# Swapping side chains on a minibinder for a Streptomyces monooxygenase

The target is the antibiotic biosynthesis monooxygenase from Streptomyces aurantiacus.

Target sequence: MKFGLLARIEVKPEYADQVEAMLRDAVGLAEQEQRTAAWFSFRLDATTFGVFDTFDDEQGREEHLQGKIAAALMDAAETMLSSAPVIESVDLLGVKVP

Starting minibinder, 77 residues: SINLSKEELPPYSLDLTMMIDYDEGLLEQAEREAAEGRASGDERERGRAEAAMPVLRRMIRELERERAEAKRLIRAQ

Modelled complex:
């Protein structure tokens, strides 16, 4: 895994608990993504969430950006997020996994 | 018919999207397994995979109808 995406997700306060539950459940969709090597969703504070995922090649990263999880995030942005998601490309420098 | 408040509709619509997306993944897997069974001559695997496909397609269509109605209600402020 050499490539990553880091998403920052700001949620309207009234939807924070639902978005948390949905990000917890989204691991099932991530498990279906053949080219996604690792996928993490996390909560930074009461209304701020993130997703970090990794890929072995740039094609896997591009396929994820065109994929179902990204589409669901953009759909949620219309009504449930306080701002557009911020998504940044990551070049992994060091990796330690089990 | 959907009986949800205006505040409950957006998370319901997103939940339906996640269910649709998951079932589409299962359908894609069934399509791959059917193709593999045809190529290898494993008729039991082919048959099971092919039998699952119309069930998944029906489930996806029903979820898509429900989501379309939820989205219509969201837009109908």
């Amino acid at each position: 895994m050499k490539f990553g995406l880091l998403a920052r997700i700001e949620v309207k306060p009234e939807y924070a608990d639902q978005v948390e539950a949905m990000l917890r459940d989204a691991v099932g969709l991530a498990e279906q993504e053949q080219r996604t090597a690792a996928w993490f969703s996390f909560r930074l504070d009461a209304t701020t969430f993130g997703v970090f995922d990794t890929f072995d090649d740039e094609q896997g990263r591009e396929e994820h950006l065109q994929g179902k999880i990204a589409a669901a995030l953009m759909d949620a942005a219309e009504t449930m997020l306080s701002s557009a998601p911020v998504i940044e490309s990551v070049d992994l420098l060091g990796v330690k996994v089990p | 018919s959907i009986n949800l408040s205006k505040e409950e509709l957006p998370p319901y619509s997103l939940d339906l999207t996640m269910m649709i997306d998951y079932d589409e993944g299962l359908l894609e897997q069934a399509e791959r397994e059917a193709a593999e069974g045809r190529a290898s001559g494993d008729e039991r695997e082919r048959g099971r995979a092919e039998a699952a496909m119309p069930v998944l397609r029906r489930m996806i269509r029903e979820l898509e109808r429900e989501r379309a109605e939820a989205k219509r209600l969201i837009r109908a402020q």

Every structure and outcome here is a computed prediction about the interface, and none has been measured.

1. The first variant is E7Y + L26A. Binder E7 sits in a loop and makes a backbone hydrogen bond with target Y15, while binder L26, on the first helix, just brushes target Q32. True or false: with these swaps, the binder is predicted to bind less well than the starting design? True, far less well. The prediction no longer settles on a bound position, so there are no new contacts to inspect, and either swap could be responsible. The starting design remains the running best.

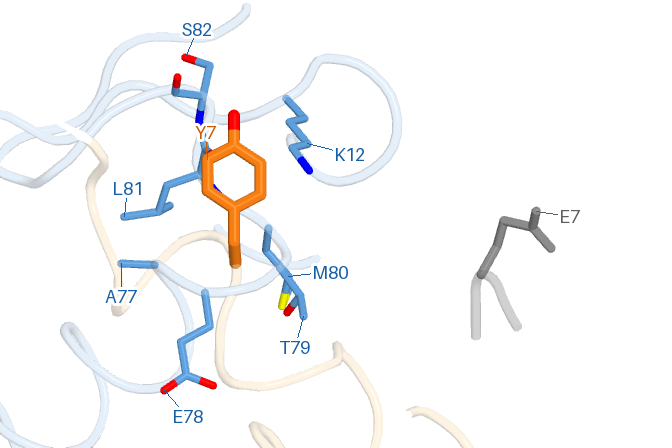
E7Y laid onto the earlier pose, with the old side chain in gray, the new one in orange, and target K12 and A77 through S82 in blue. Here and below, any dashes link polar atoms that lie close in one sampled model; the discussion ignores those that don't recur across predictions.

2. E7K changes the same loop residue alone, turning the glutamate beside target Y15 into a positively charged lysine. Does it weaken or strengthen the predicted grip? It weakens it greatly, and the binder cannot be placed reliably. A backbone hydrogen bond need not depend on the side chain, so that contact offers little explanation. Glutamate may help the loop hold a suitable shape.

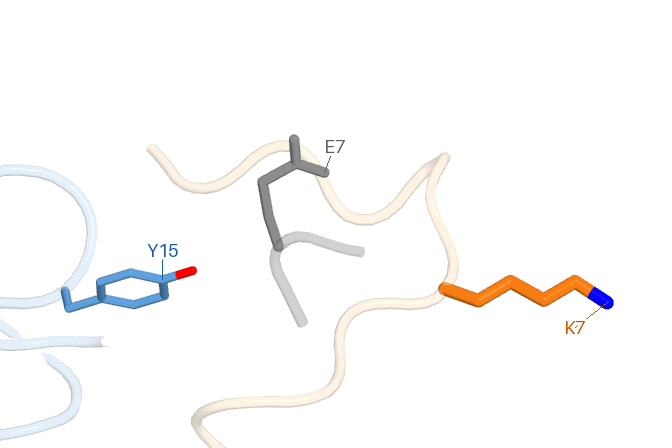
E7K laid onto the earlier pose, beside target Y15.

3. Next is D21G + M59Q. Binder D21, on the first helix, rests against target L29 and K68 and has a backbone hydrogen bond with the latter. Binder M59, on the second helix, makes no consistent contact with the target. Does the pair hurt or help predicted binding? It hurts badly, leaving no dependable docking position. Glycine can loosen a helix, and a polar glutamine could disturb the binder's own packing, but this variant cannot separate those possibilities.

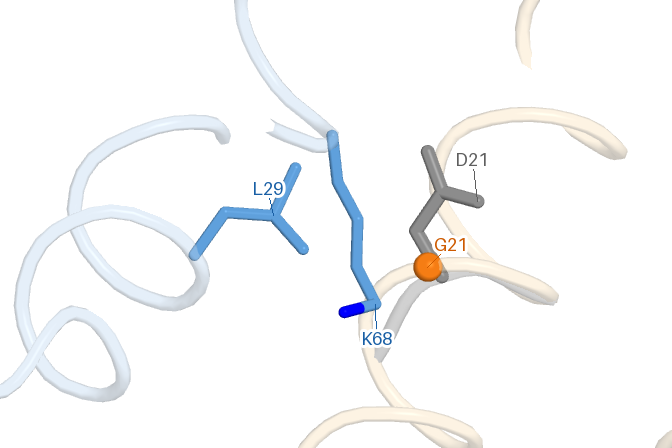
D21G with target L29 and K68.

4. D21N + R75V removes the charge from the aspartate beside target L29 and K68, and replaces a second-helix arginine that forms a salt bridge with target E78. Does this make for a weaker binder in the model? Yes, a much weaker one, with no clear bound arrangement. Valine cannot form the salt bridge, which is a plausible cost, though the asparagine's share is unknown.

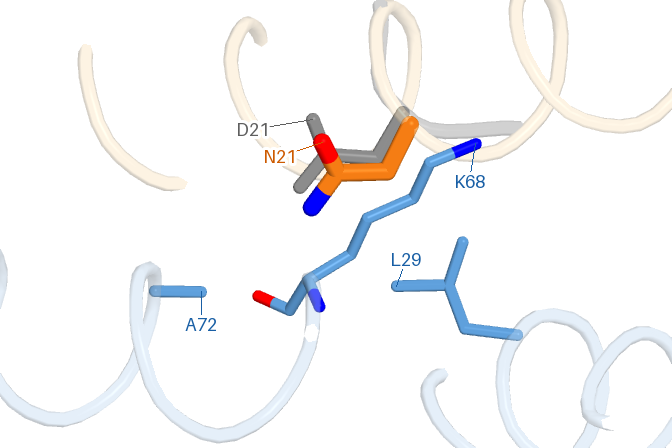
D21N laid onto the earlier pose, near target L29, K68 and A72.

5. Y22R replaces a first-helix tyrosine that lies against target G28, L29 and Q32 and makes a backbone hydrogen bond with that glutamine. True or false: predicted binding now falls short of the running best? True, by a wide margin, and the binder's placement becomes uncertain. A flat ring probably suits the surface formed by a glycine and a leucine better than a flexible, charged arginine does.

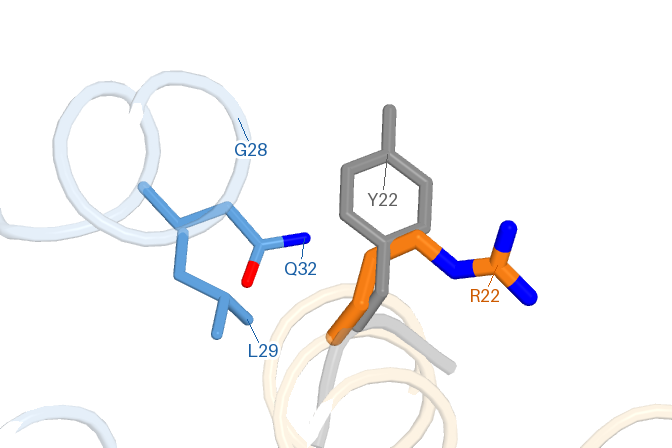
Y22R laid onto the earlier pose, facing target G28, L29 and Q32.

6. P11Y + I74N alters both binder helices. P11, early in the first, nestles among target Y15, Q18 and M80, and I74, in the second, grazes target T79. Is the modelled grip weakened or strengthened? Sharply weakened, with no convincing complex. Tyrosine may be too bulky for the space that a compact proline fills, although the polar asparagine could also be unsettling the second helix.

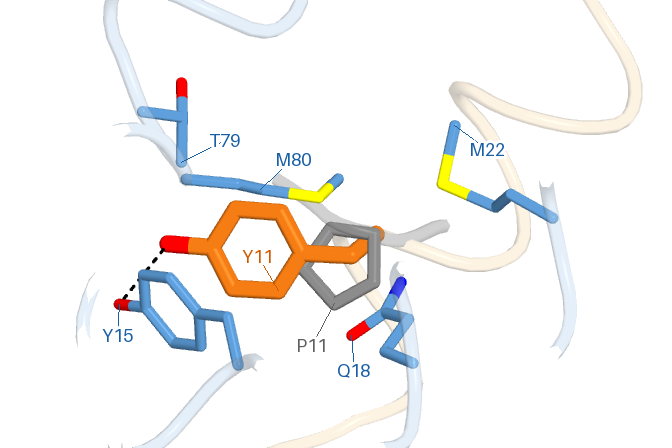
P11Y among target Y15, Q18, M22, T79 and M80.

7. L14E changes a first-helix leucine surrounded by target M22, A72, A76 and M80. Would you say it hurts or helps predicted binding? It hurts severely, and the model finds no reliable way to seat the binder. Those target side chains are all nonpolar, so the likely problem is the cost of taking a charged glutamate out of water with nothing to pair with.

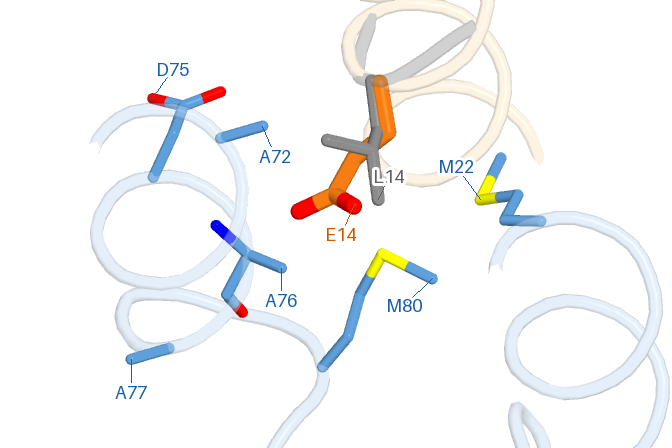
L14E laid onto the earlier pose, with target M22, A72, D75, A76, A77 and M80.

8. D15R + R48E reverses two charges. Binder D15, on the first helix, only skims target M22, and binder R48, on the second, has no lasting target contact. Does the pair make a weaker predicted binder? No, a stronger one. The new R15 forms a salt bridge with target D25, while binder E48 still has no regular partner on the target. Elsewhere, binder P10 loses contact with target M80, and binder K71 loses its salt bridge to target D75. Replacing a negative charge with a positive one near target D25 plausibly explains the gain, though neither swap is tested alone. Both carry forward in the new running best.

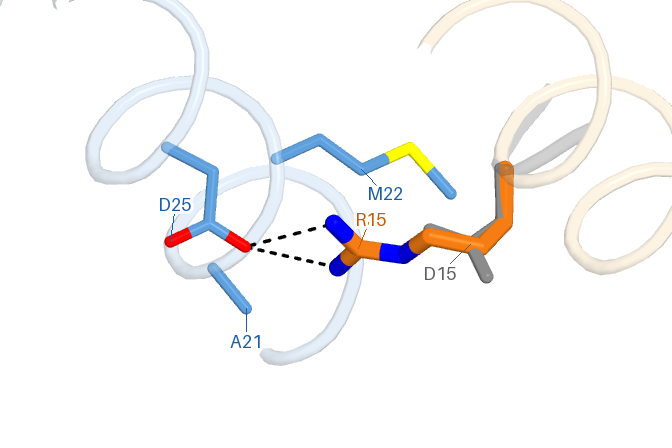
D15R with target A21, M22 and D25.

9. M53I exchanges one hydrophobic side chain for another at a second-helix position that does not consistently meet the target. True or false: the binder is no longer expected to bind as well as the running best? False; it is predicted to bind about as well. Isoleucine makes no regular target contact either, which probably explains the indifference. The swap is not kept.

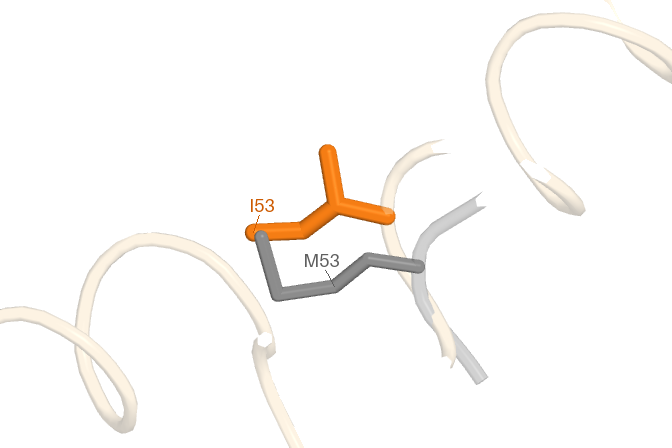
M53I, with no target residue close enough to draw.

10. E7K returns, now on the binder carrying D15R + R48E, where E7 still has its backbone hydrogen bond with target Y15. Does it weaken or strengthen the predicted hold in this setting? It weakens it drastically, again leaving the bound position unresolved. The same result on two backgrounds suggests that the glutamate matters, even though its contacts do not reveal why.

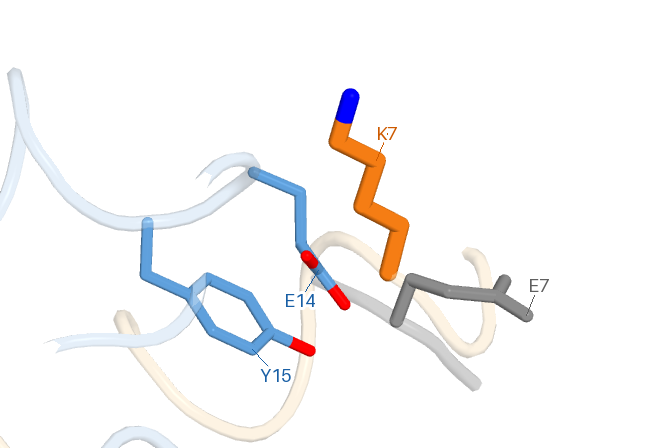
E7K beside target E14 and Y15.

11. D21G now comes alone, removing the side chain that leans on target L29 and K68 at a position with a backbone hydrogen bond to that lysine. Does it hurt or help predicted binding? It helps greatly. Binder G21 makes only glancing contact with target L29, Q32 and K68, and binder E24 loses a salt bridge to target K68. However, binder P10 now settles against target Y15 and M80, and binder T17 against target A72. Removing the side chain may let the helix sit more snugly. The loss in variant 3 could therefore reflect M59Q or the absence of D15R + R48E. D21G joins the running best.

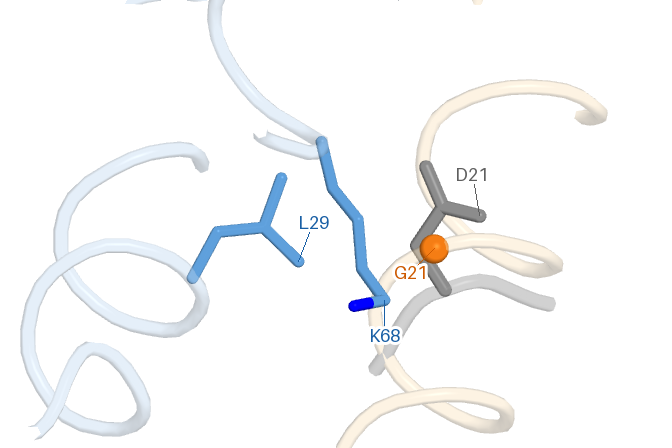
D21G next to target L29 and K68.

12. Y22L puts leucine in place of the binder ring that covers target G28, L29 and Q32. Is the result a weaker binder in the model? Yes, weaker. Leucine keeps the contacts with target G28 and L29 and the backbone hydrogen bond, but no longer presses against target Q32. Binder T17 also stops packing against target D75, as does binder R32 against target Q34. Being hydrophobic seems insufficient here without the ring's reach.

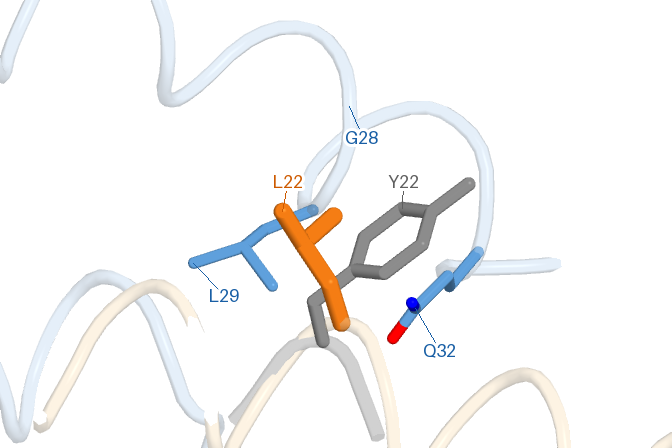
Y22L with target G28, L29 and Q32.

13. M18N replaces a first-helix methionine tucked among target M22, D25, A26 and L29. True or false: this variant is predicted to bind less well than the running best? True, far less well. Asparagine only brushes target M22, L29 and A72, and the packing of binder T17 on target D75 and binder R32 on target Q34 disappears. A short, polar side chain probably cannot fill the largely nonpolar space that methionine occupies.

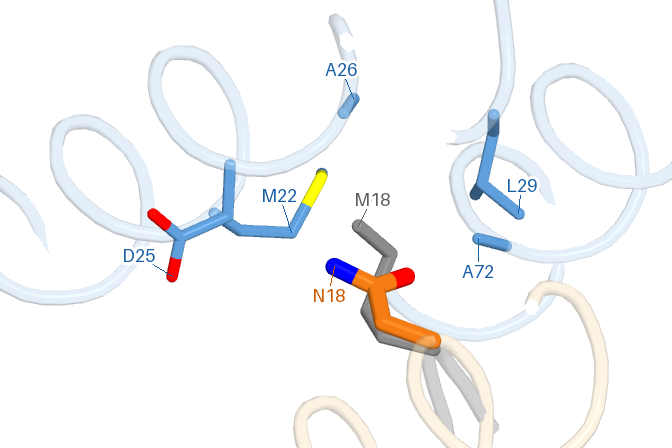
M18N among target M22, D25, A26, L29 and A72.

14. Y22K + L26A removes the binder tyrosine from target G28, L29 and Q32, and trims the binder leucine that lightly touches the same glutamine. Does the computed grip weaken or strengthen? It weakens. Binder K22 forms a salt bridge with target D25 in place of the ring's contacts, and binder A26 still grazes target Q32. Binder T17 and R32 again lose their packing against target D75 and Q34, respectively. The new charge pair apparently fails to repay the lost packing, although L26A may contribute.

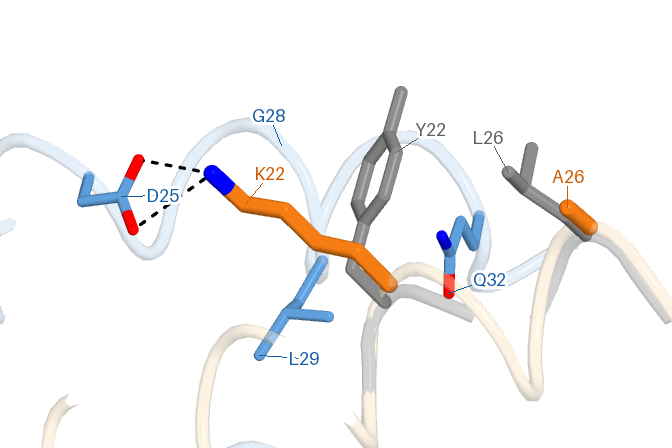
Y22K + L26A with target D25, G28, L29 and Q32.

15. S13T + E28V changes two first-helix residues: S13 has a faint contact with target D75, and E28 forms a salt bridge with target K68. Would you expect this to hurt or help binding? It is predicted to hurt. Binder T13 touches target D75 just as faintly, and binder V28 has no stable target contact. Binder E24 takes up a salt bridge with target K68, but the packing against target D75 and Q34 from binder T17 and R32 is lost. Removing the glutamate looks the likelier cause, though the swaps are not separated.

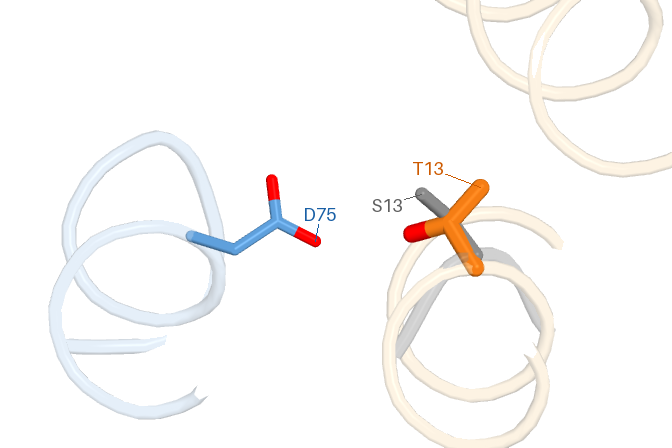
S13T beside target D75.

16. E24L + R32Y replaces two charged residues on the first helix, where E24 rests against target K68 and R32 against target Q34. Does this make the predicted binding weaker? Yes, much weaker. Neither new side chain keeps a consistent contact with the target. These polar target residues probably favor long, charged partners over more hydrophobic ones, but the loss cannot be assigned to either swap.

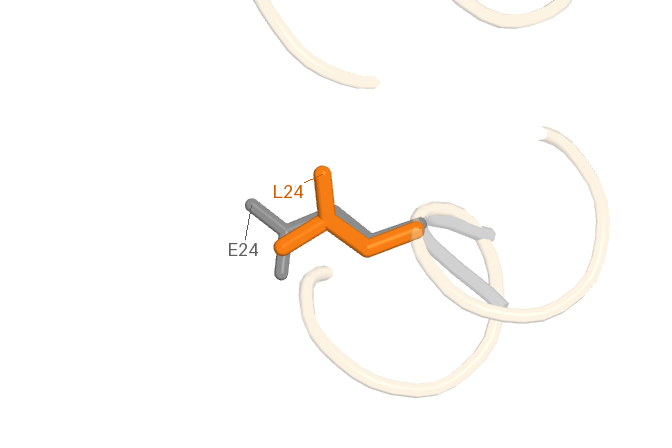
E24L, with the old binder laid onto the new pose and no target residue close enough to draw.

17. Y22W offers a larger aromatic side chain where the binder tyrosine meets target G28, L29 and Q32. True or false: predicted binding no longer matches the running best? True, it is modelled as weaker. Tryptophan touches the same residues and keeps the backbone hydrogen bond with target Q32, so the contacts do not explain the drop. Its extra bulk may simply fit less comfortably.

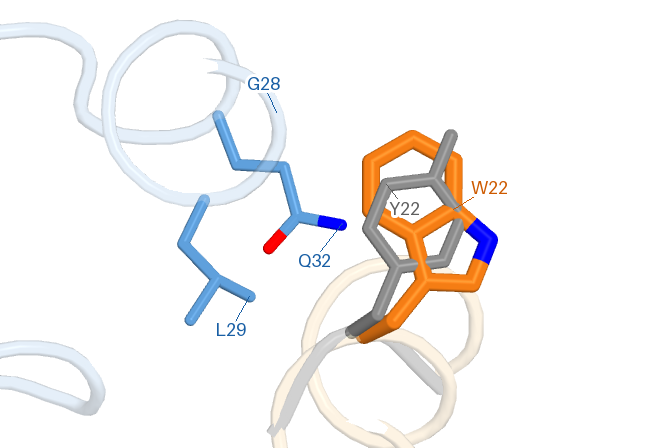
Y22W against target G28, L29 and Q32.

The best design overall is variant 11, which carries D15R + D21G + R48E. It has a confidently modelled interface and is predicted to bind far better than the start.

Final sequence: SINLSKEELPPYSLRLTMMIGYDEGLLEQAEREAAEGRASGDERERGEAEAAMPVLRRMIRELERERAEAKRLIRAQ

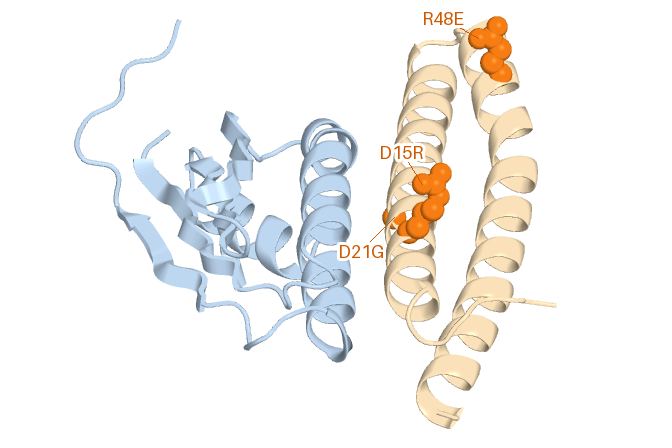
The whole final complex, with the target in pale blue, the binder in pale orange, and the side chains that differ from the start as orange spheres.

What does this target want from a binder? The predictions favor a helix with a close-fitting, mostly nonpolar face. Binder P10 and P11 supply compact rings near target Y15 and M80. Binder L14 fills the hydrophobic patch of target M22, A72, A76 and M80, and binder M18 reaches among target M22, A26 and L29. At binder position 22, tyrosine is preferred over every alternative tried. At position 21, glycine beats aspartate, at least alongside D15R + R48E.

Around that face, the predictions favor polar partners. Binder E7 has its backbone hydrogen bond with target Y15, and binder E24 and E28 meet target K68. Binder R32 lies against target Q34, while binder T17 and K71 engage target D75 through a hydrogen bond and a restored salt bridge. Arginine at binder position 15 belongs to a favorable pair of swaps, although its bridge to target D25 is not among the final design's main contacts.

The predictions argue against lysine at binder position 7, a charge at 14, a short polar side chain at 18, and a smaller, larger or charged replacement at 22. Paired swaps also suggest, less firmly, avoiding bulk at binder position 11 and keeping the charged side chains at 24, 28 and 32.